# A minibinder against a cupin domain, edit by edit

A tryptophan sits on one of this target's β-strands, offering a broad, flat ring for a binder to lean on. Nearby lie more strands, some loops and a greasy patch of helices. The target is a cupin domain-containing protein from a Chloroflexota bacterium, and the binder is a 70-residue minibinder.

Target sequence: MQDRAIDQLPGAGRVIHNPISGERIVIRQSAAQTGGRLLVFDLFLPPGGHVPARHAHPLQEERFTVLAGSMRFSFGARSIVARPGETVVVPVGTSHWFGNPGTEESQARVEVRPALRTEEFFEANERMARAGHFLGTRLPRLSDLALVLLEFQREVSVPNVPAFVVRGLLAPLAWLGRRRVRTR

Starting binder: GLREQVIRLLAFIVERFGIPDDVVRALGLDAVLEEVARQRREYDDAPVIPKRPRSKGGRNTDNPADYFVD

Folding the sequences together gives this model.
Amino acid sequence: MQDRAIDQLPGAGRVIHNPISGERIVIRQSAAQTGGRLLVFDLFLPPGGHVPARHAHPLQEERFTVLAGSMRFSFGARSIVARPGETVVVPVGTSHWFGNPGTEESQARVEVRPALRTEEFFEANERMARAGHFLGTRLPRLSDLALVLLEFQREVSVPNVPAFVVRGLLAPLAWLGRRRVRTR
Amino acid sequence: GLREQVIRLLAFIVERFGIPDDVVRALGLDAVLEEVARQRREYDDAPVIPKRPRSKGGRNTDNPADYFVD
Repeated sequence: MQDRAIDQLPGAGRVIHNPISGERIVIRQSAAQTGGRLLVFDLFLPPGGHVPARHAHPLQEERFTVLAGSMRFSFGARSIVARPGETVVVPVGTSHWFGNPGTEESQARVEVRPALRTEEFFEANERMARAGHFLGTRLPRLSDLALVLLEFQREVSVPNVPAFVVRGLLAPLAWLGRRRVRTR
Repeated sequence: GLREQVIRLLAFIVERFGIPDDVVRALGLDAVLEEVARQRREYDDAPVIPKRPRSKGGRNTDNPADYFVD
């Protein structure tokens, strides 16, 4: 009994990979384990890698503690570089972009408060990247893009674009995606 | 304006989901590629500033050095 449960331990060690950025995310404490108050994960970036786009978290604070390599954070026209042992706080709603400026893999421990559905967002991006083909390309389906962006507006926002504009522009594609998802 | 917001949303989509430049150009969206390039230059060219300049004022300013703790 206990041996079967070990293979499926909630949250611990779960790996999520973003093939666009090369990010590897290893969940250390899941939202389920913390009652939604906290998500902890390790983020690994290859040399020169970065998260795919500048973004903001409208309801969440992030704390990055660098464990290996280095990380560069851009907050508009200026940036900082954090090295092992240093912690960077990204306040709620702060537009930021970050990456690995070095020549070695970077590792940071990331704390997200509250957790919300951030794990699901990471998993949705991974699923879409693996499954999405459009007209014979490696592009995700436009309806899947719309679904993900609209479903996770509490976790991720597009800087300088109001949420109602995002909803208005993407709603038709999201409607089509909802119909397809209900194939069962 | 709305035009700029549409361009920013599309740039976010292009960058986040790795849409190839030739696809974006084929759709007549060169302004979106210009915005992507502008954002990339902002990231690449932003001067690195010293961490923790002695002050605890990071939460009360827009200075990135004030985002460090400990």

Every complex here is a computer model, and every binding outcome is predicted rather than measured. Each mutant is built on, and compared with, the best design so far, called the working design. Binder residues go by position, while names such as W97 always belong to the target.

## The helices and the tail

Q: Up, down or flat: what happens to predicted binding with R to V at position 16, F to M at position 17 and Y to D at position 43?

A: Flat, so the starting binder remains the working design. In the first helix, the valine trades P52 and F121 for L145, and the methionine keeps L145 but loses M128 and L149. In the third helix, the aspartate gives up F98 and G99 but forms a salt bridge with R54, which may offset the lost packing.

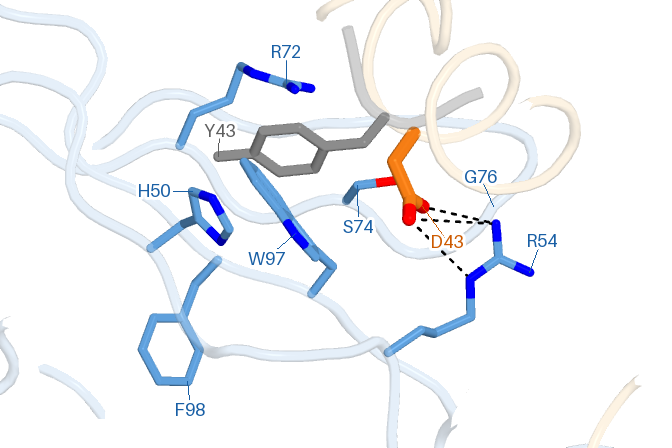
Y to D at position 43 near R54, S74 and W97, with the old side chain gray, the new one orange and target residues blue. Throughout, dashed lines are the polar contacts of just the one model drawn; the text goes by what most predictions agree on, which may be fewer bonds.

Q: Is the mutant with L to R at position 9, E to D at position 15 and A to R at position 46 predicted to bind more strongly?

A: No, far more weakly, and no reliable complex emerges. The leucine nestled against V166, L169 and L170, an awkward home for a charge, and the loop alanine lay beside the positive R78. Either arginine could be at fault, as could shortening the glutamate that touched A53.

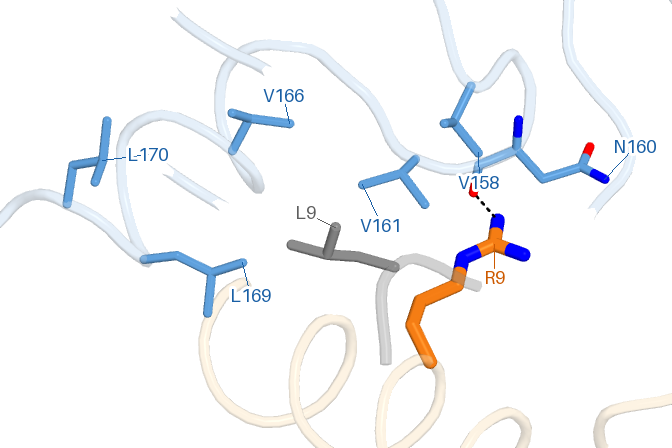
L to R at position 9, with V166, L169 and L170.

Q: Are R to T at position 8, K to Y at position 51 and R to F at position 59 a predicted improvement?

A: No, roughly equal. The threonine keeps V161 but drops N160. The tyrosine, in the binder's long tail, swaps a salt bridge with E86 for packing and a hydrogen bond to the T87 backbone. The phenylalanine removes a positive charge near R63 but finds no lasting partner.

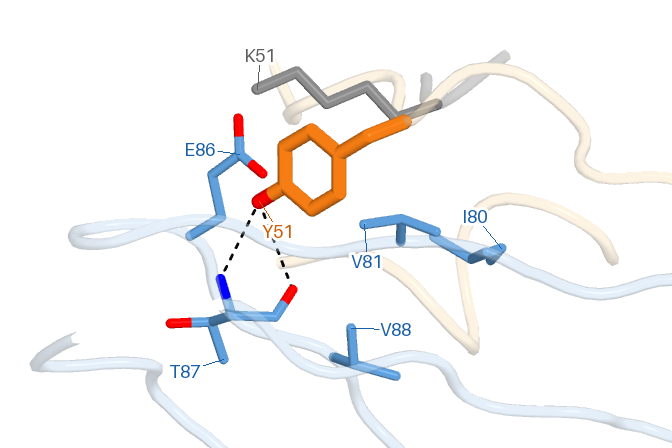
K to Y at position 51, with I80, E86 and T87.

Q: Should we expect a downgrade from F to L at position 12, E to P at position 42 and D to W at position 44?

A: Yes, a large one, with no dependable pose to inspect. The edits remove a ring lying against A53 and V158, abolish a salt bridge with R54 and add bulk near R72. Proline may also disrupt the third helix, but the causes cannot be separated.

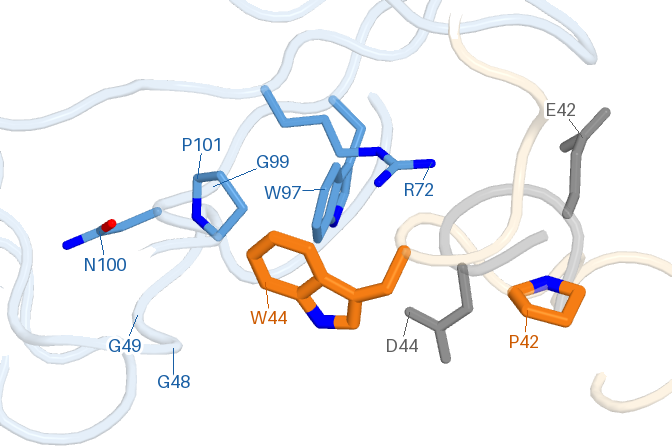
D to W at position 44 and E to P at position 42, with R72, W97 and G99.

Q: Which way does predicted binding move with L to W at position 9, R to G at position 16 and F to Y at position 17?

A: Down. The tryptophan keeps the leucine's partners and adds V158 and V161, while the tyrosine hydrogen-bonds to N125 but loses P140 and L149. The glycine only grazes P52 and A53. Crowding at position 9, or a helix loosened by glycine, could outweigh the new contacts.

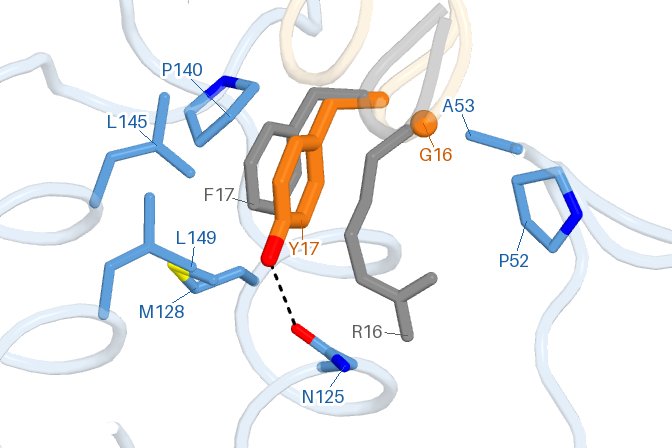
F to Y at position 17 and R to G at position 16, with P52, N125 and L145.

## The face around W97

Q: Do D to E at position 22, Y to F at position 43 and Y to I at position 67 make a stronger predicted binder?

A: No, it should bind about as well. Position 22 stays off the target. Without the hydroxyl, the ring at position 43 loses its hydrogen bond to G99 but stays on W97 and adds H50. The isoleucine leaves F75, P91 and T94 for I80 and V88, exchanging one largely hydrophobic surface for another.

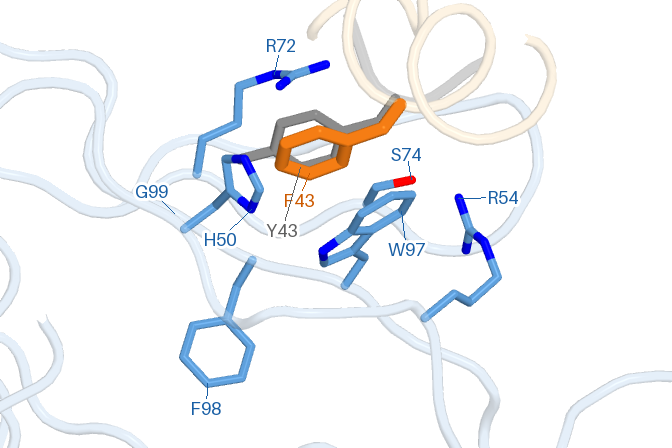
Y to F at position 43, with H50, W97 and G99.

Q: Is the mutant with R to M at position 16, Y to F at position 43 and G to Y at position 58 a predicted improvement?

A: Yes, and all three edits enter the working design. The methionine keeps P52 while shedding a charge and the F121 contact. The phenylalanine settles against H50, R72, S74, W97 and F98, and the new tyrosine has no persistent target contact. Since the same phenylalanine just appeared in a neutral mutant, the contacts do not reveal the source of the gain.

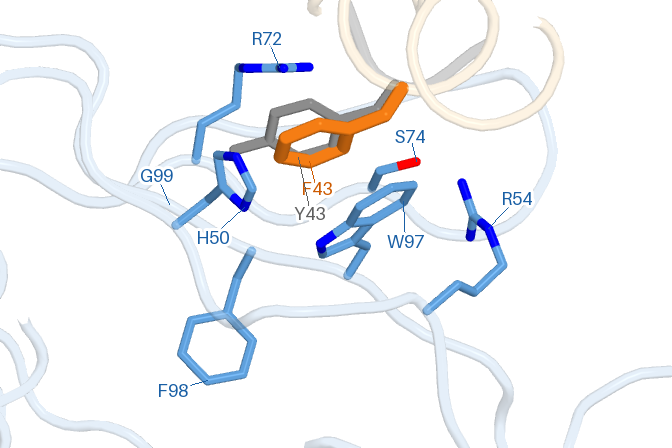
Y to F at position 43, with H50, R72, S74, W97 and F98.

Q: Are L to M at position 9, A to M at position 46 and F to Y at position 68 a predicted downgrade?

A: Yes, a downgrade. Position 9 keeps its partners, position 46 spreads across S74, G76, A77, R78 and S79, and position 68 loses A82 and E86. The backbone hydrogen bond from position 46 to S79 disappears, as does position 42's salt bridge with R54. The longer side chain may be nudging this loop out of place.

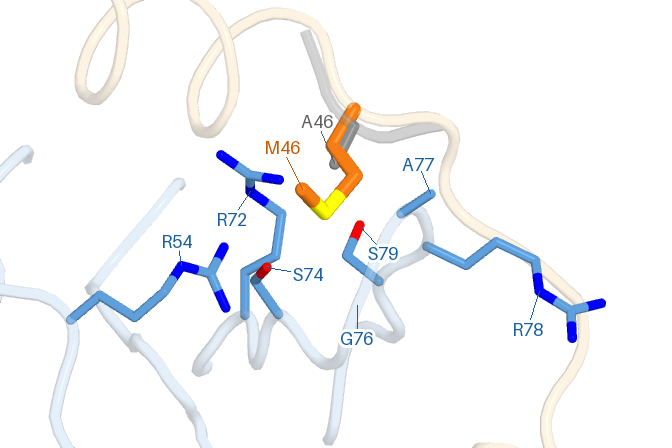
A to M at position 46, with S74, R78 and S79.

Q: Up, down or flat: what is predicted for E to L at position 15, M to F at position 16 and R to S at position 40?

A: Flat. The leucine firms up faint contacts with A53 and W97, and the phenylalanine trades P52 for A53, F121 and N125. The short serine loses the arginine's hydrogen bond to H50 and hardly reaches W97, possibly cancelling the added packing.

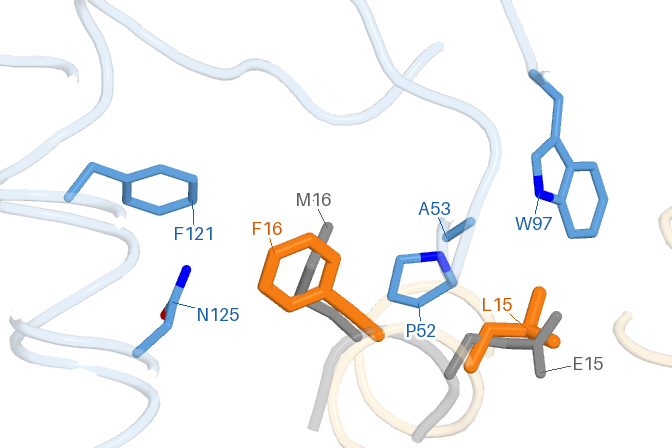
M to F at position 16 and E to L at position 15, with A53, W97 and F121.

## The strands around F75 and V89

Q: Do E to P at position 15, G to T at position 57 and N to L at position 60 give stronger predicted binding?

A: Yes, stronger, and this becomes the working design. The proline rests on P52 and the threonine on T87. Where the asparagine had no regular partner, the leucine tucks among F73, F75, V88 and V90, and its backbone pairs with V89. The tail shifts, with position 58 now bonding to the T87 and V89 backbones. A hydrophobic anchor securing a paired strand is a plausible explanation, though no edit is tested alone.

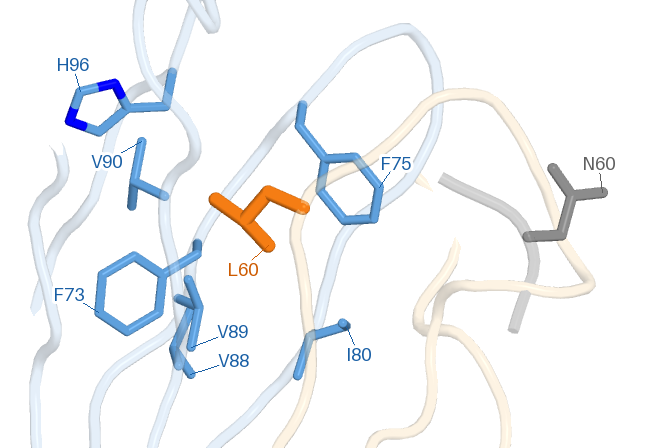
N to L at position 60, with F73, F75, V88 and V90 and the old binder laid onto the new pose.

Q: Are R to S at position 8, K to M at position 51 and L to F at position 60 expected to improve on the working design?

A: No, a step backward. The serine loses the hydrogen bond to the N160 backbone, and the methionine loses the salt bridge with E86. The phenylalanine keeps the leucine's contacts and reaches T94 and H96, but position 58 loses its hold on E86. The ring may be too bulky, or the missing polar contacts may matter more.

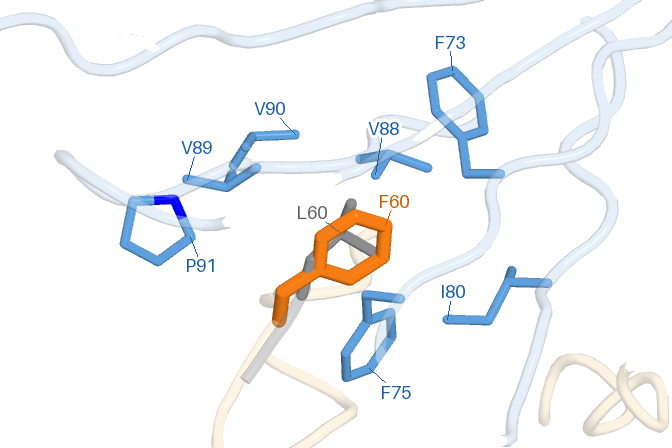
L to F at position 60, with F73, F75, V88 and V90.

Q: Should T to I at position 57, Y to N at position 58 and L to I at position 60 count as a predicted downgrade?

A: Yes. Position 57 now merely brushes T87, the asparagine loses the tyrosine's contacts with I80 and E86, and position 60 no longer touches V90. Backbone pairing survives, which suggests that side-chain fit matters too. Isoleucine branches closer to the backbone than leucine and may fill this pocket less well.

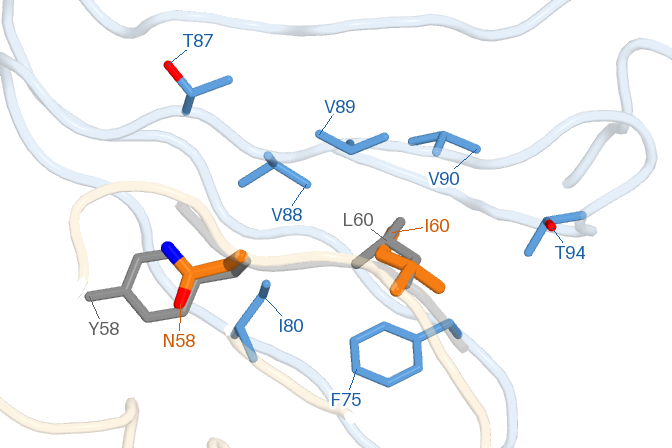
L to I at position 60 and Y to N at position 58, with F75, I80 and V90.

Q: Where does predicted binding go with A to V at position 46, Y to S at position 58 and Y to V at position 67?

A: It stays flat. Position 46 adds A77 and keeps its bond to S79, while position 67 holds F75 but releases R78. The serine preserves backbone pairing with T87 and V89 without touching I80 or E86, so the ring at position 58 appears dispensable here.

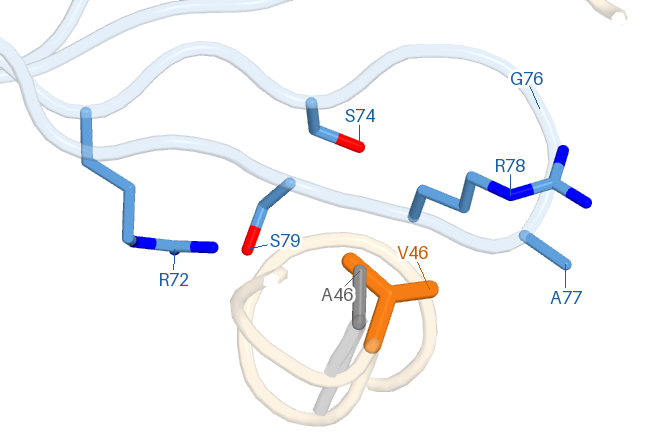
A to V at position 46, with A77, R78 and S79.

## The first helix and its surroundings

Q: Do L to A at position 2, M to E at position 16 and R to K at position 59 yield a stronger predicted binder?

A: No, about the same. Position 2 had only a glancing contact to lose, and the lysine keeps P91 but leaves V89 and the like-charged R63. The glutamate swaps packing on P52 for a hydrogen bond to N125, suggesting that this spot accepts polar chemistry too.

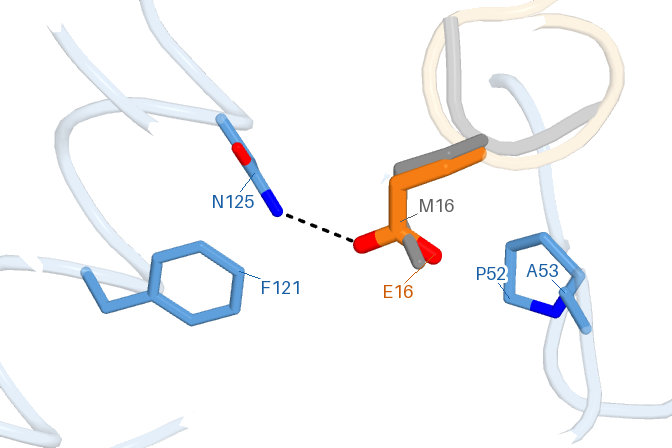
M to E at position 16, with P52 and N125.

Q: Is an improvement predicted for F to S at position 12, I to L at position 49 and Y to T at position 58?

A: No, a step backward. The serine keeps V158 but loses A53, the leucine loses F75, and the threonine keeps I80 and the backbone pairing but loses E86. Given that serine was tolerated at position 58, the missing ring at position 12 is a reasonable suspect.

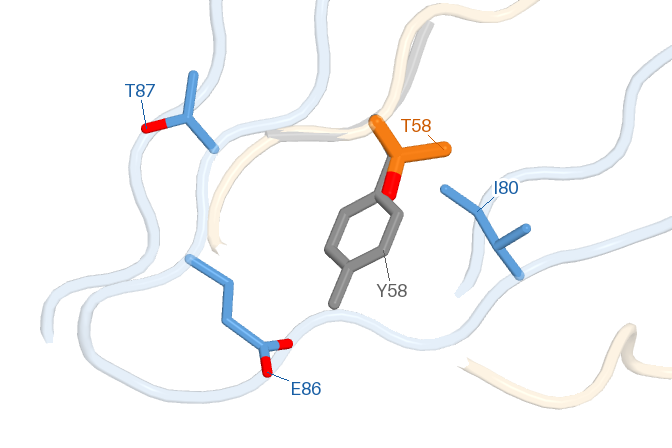
Y to T at position 58, with I80, E86 and T87.

Q: Would F to T at position 17, V to I at position 23 and P to Q at position 47 be a predicted downgrade?

A: No, essentially a lateral move. The threonine retains only L145, letting go of M128 and L149, and position 23 loses a faint touch on L139. The glutamine keeps the pairing with S79 and adds a backbone bond to A77, which proline, lacking an amide hydrogen, could not donate.

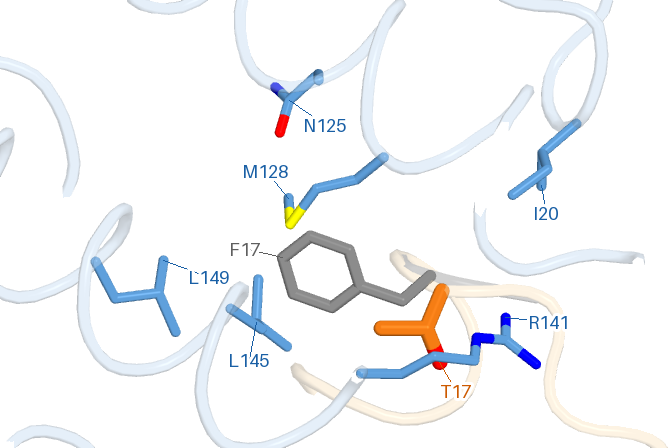
F to T at position 17, with M128, L145 and L149.

Q: Up, down or flat: what is the prediction for F to I at position 17, F to V at position 43 and I to M at position 49?

A: Flat. The isoleucine sits against P140, L142 and L145 instead of M128 and L149. The valine loses H50 and F98 but keeps S74, W97 and the backbone bond to R72. The methionine drops F75 and I80 yet still pairs with S79. The surviving backbone bonds may explain the tolerance.

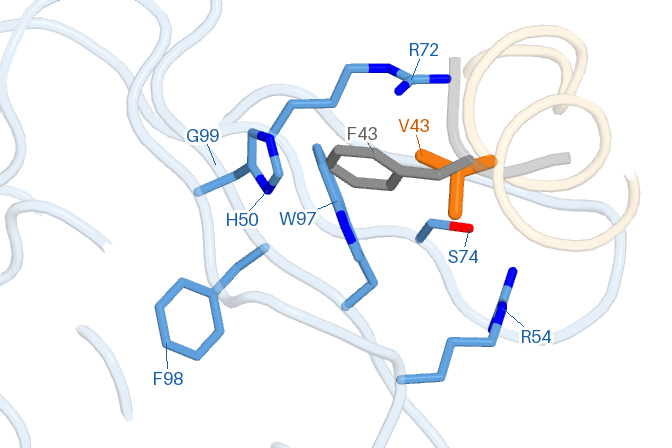
F to V at position 43, with S74, W97 and F98.

## What this target wants

The best design overall carries proline at position 15, methionine at 16, phenylalanine at 43, threonine at 57, tyrosine at 58 and leucine at 60. It is predicted to bind better than the start, with a confidently modelled interface.

Final binder: GLREQVIRLLAFIVPMFGIPDDVVRALGLDAVLEEVARQRREFDDAPVIPKRPRSKTYRLTDNPADYFVD

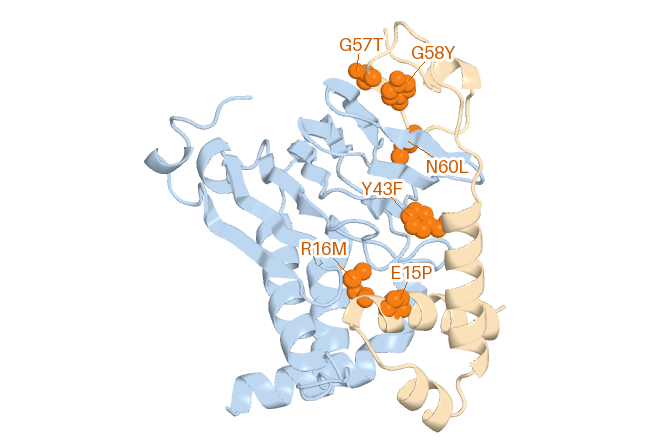
The final complex, with the target pale blue, the binder pale orange and the changed side chains as orange spheres.

The predictions favor a helix on the target's hydrophobic patch and a tail paired with its strands. In the helix, they favor leucine at position 9, against V166, L169 and L170, and phenylalanine at position 12, against A53 and V158. In the tail, they favor leucine at position 60, among F73, F75, V88 and V90. Every mutant replacing one of these three fares worse, though always with other edits alongside.

The favored designs also keep backbone bonds from positions 47 and 49 to S79, and from 58 and 60 to the strand bearing T87 and V89. Position 46 seems to suit a small side chain such as alanine or valine. Positions 16, 17 and 43 accept varied side chains, and even W97 needs no aromatic partner at position 43.

The models counsel against charge or extra bulk at position 9, long side chains at 46, smaller ones at 12, and probably glycine at 16 or proline at 42. Touching more of this target is not enough to improve predicted binding, and the fit of each side chain seems to count for more.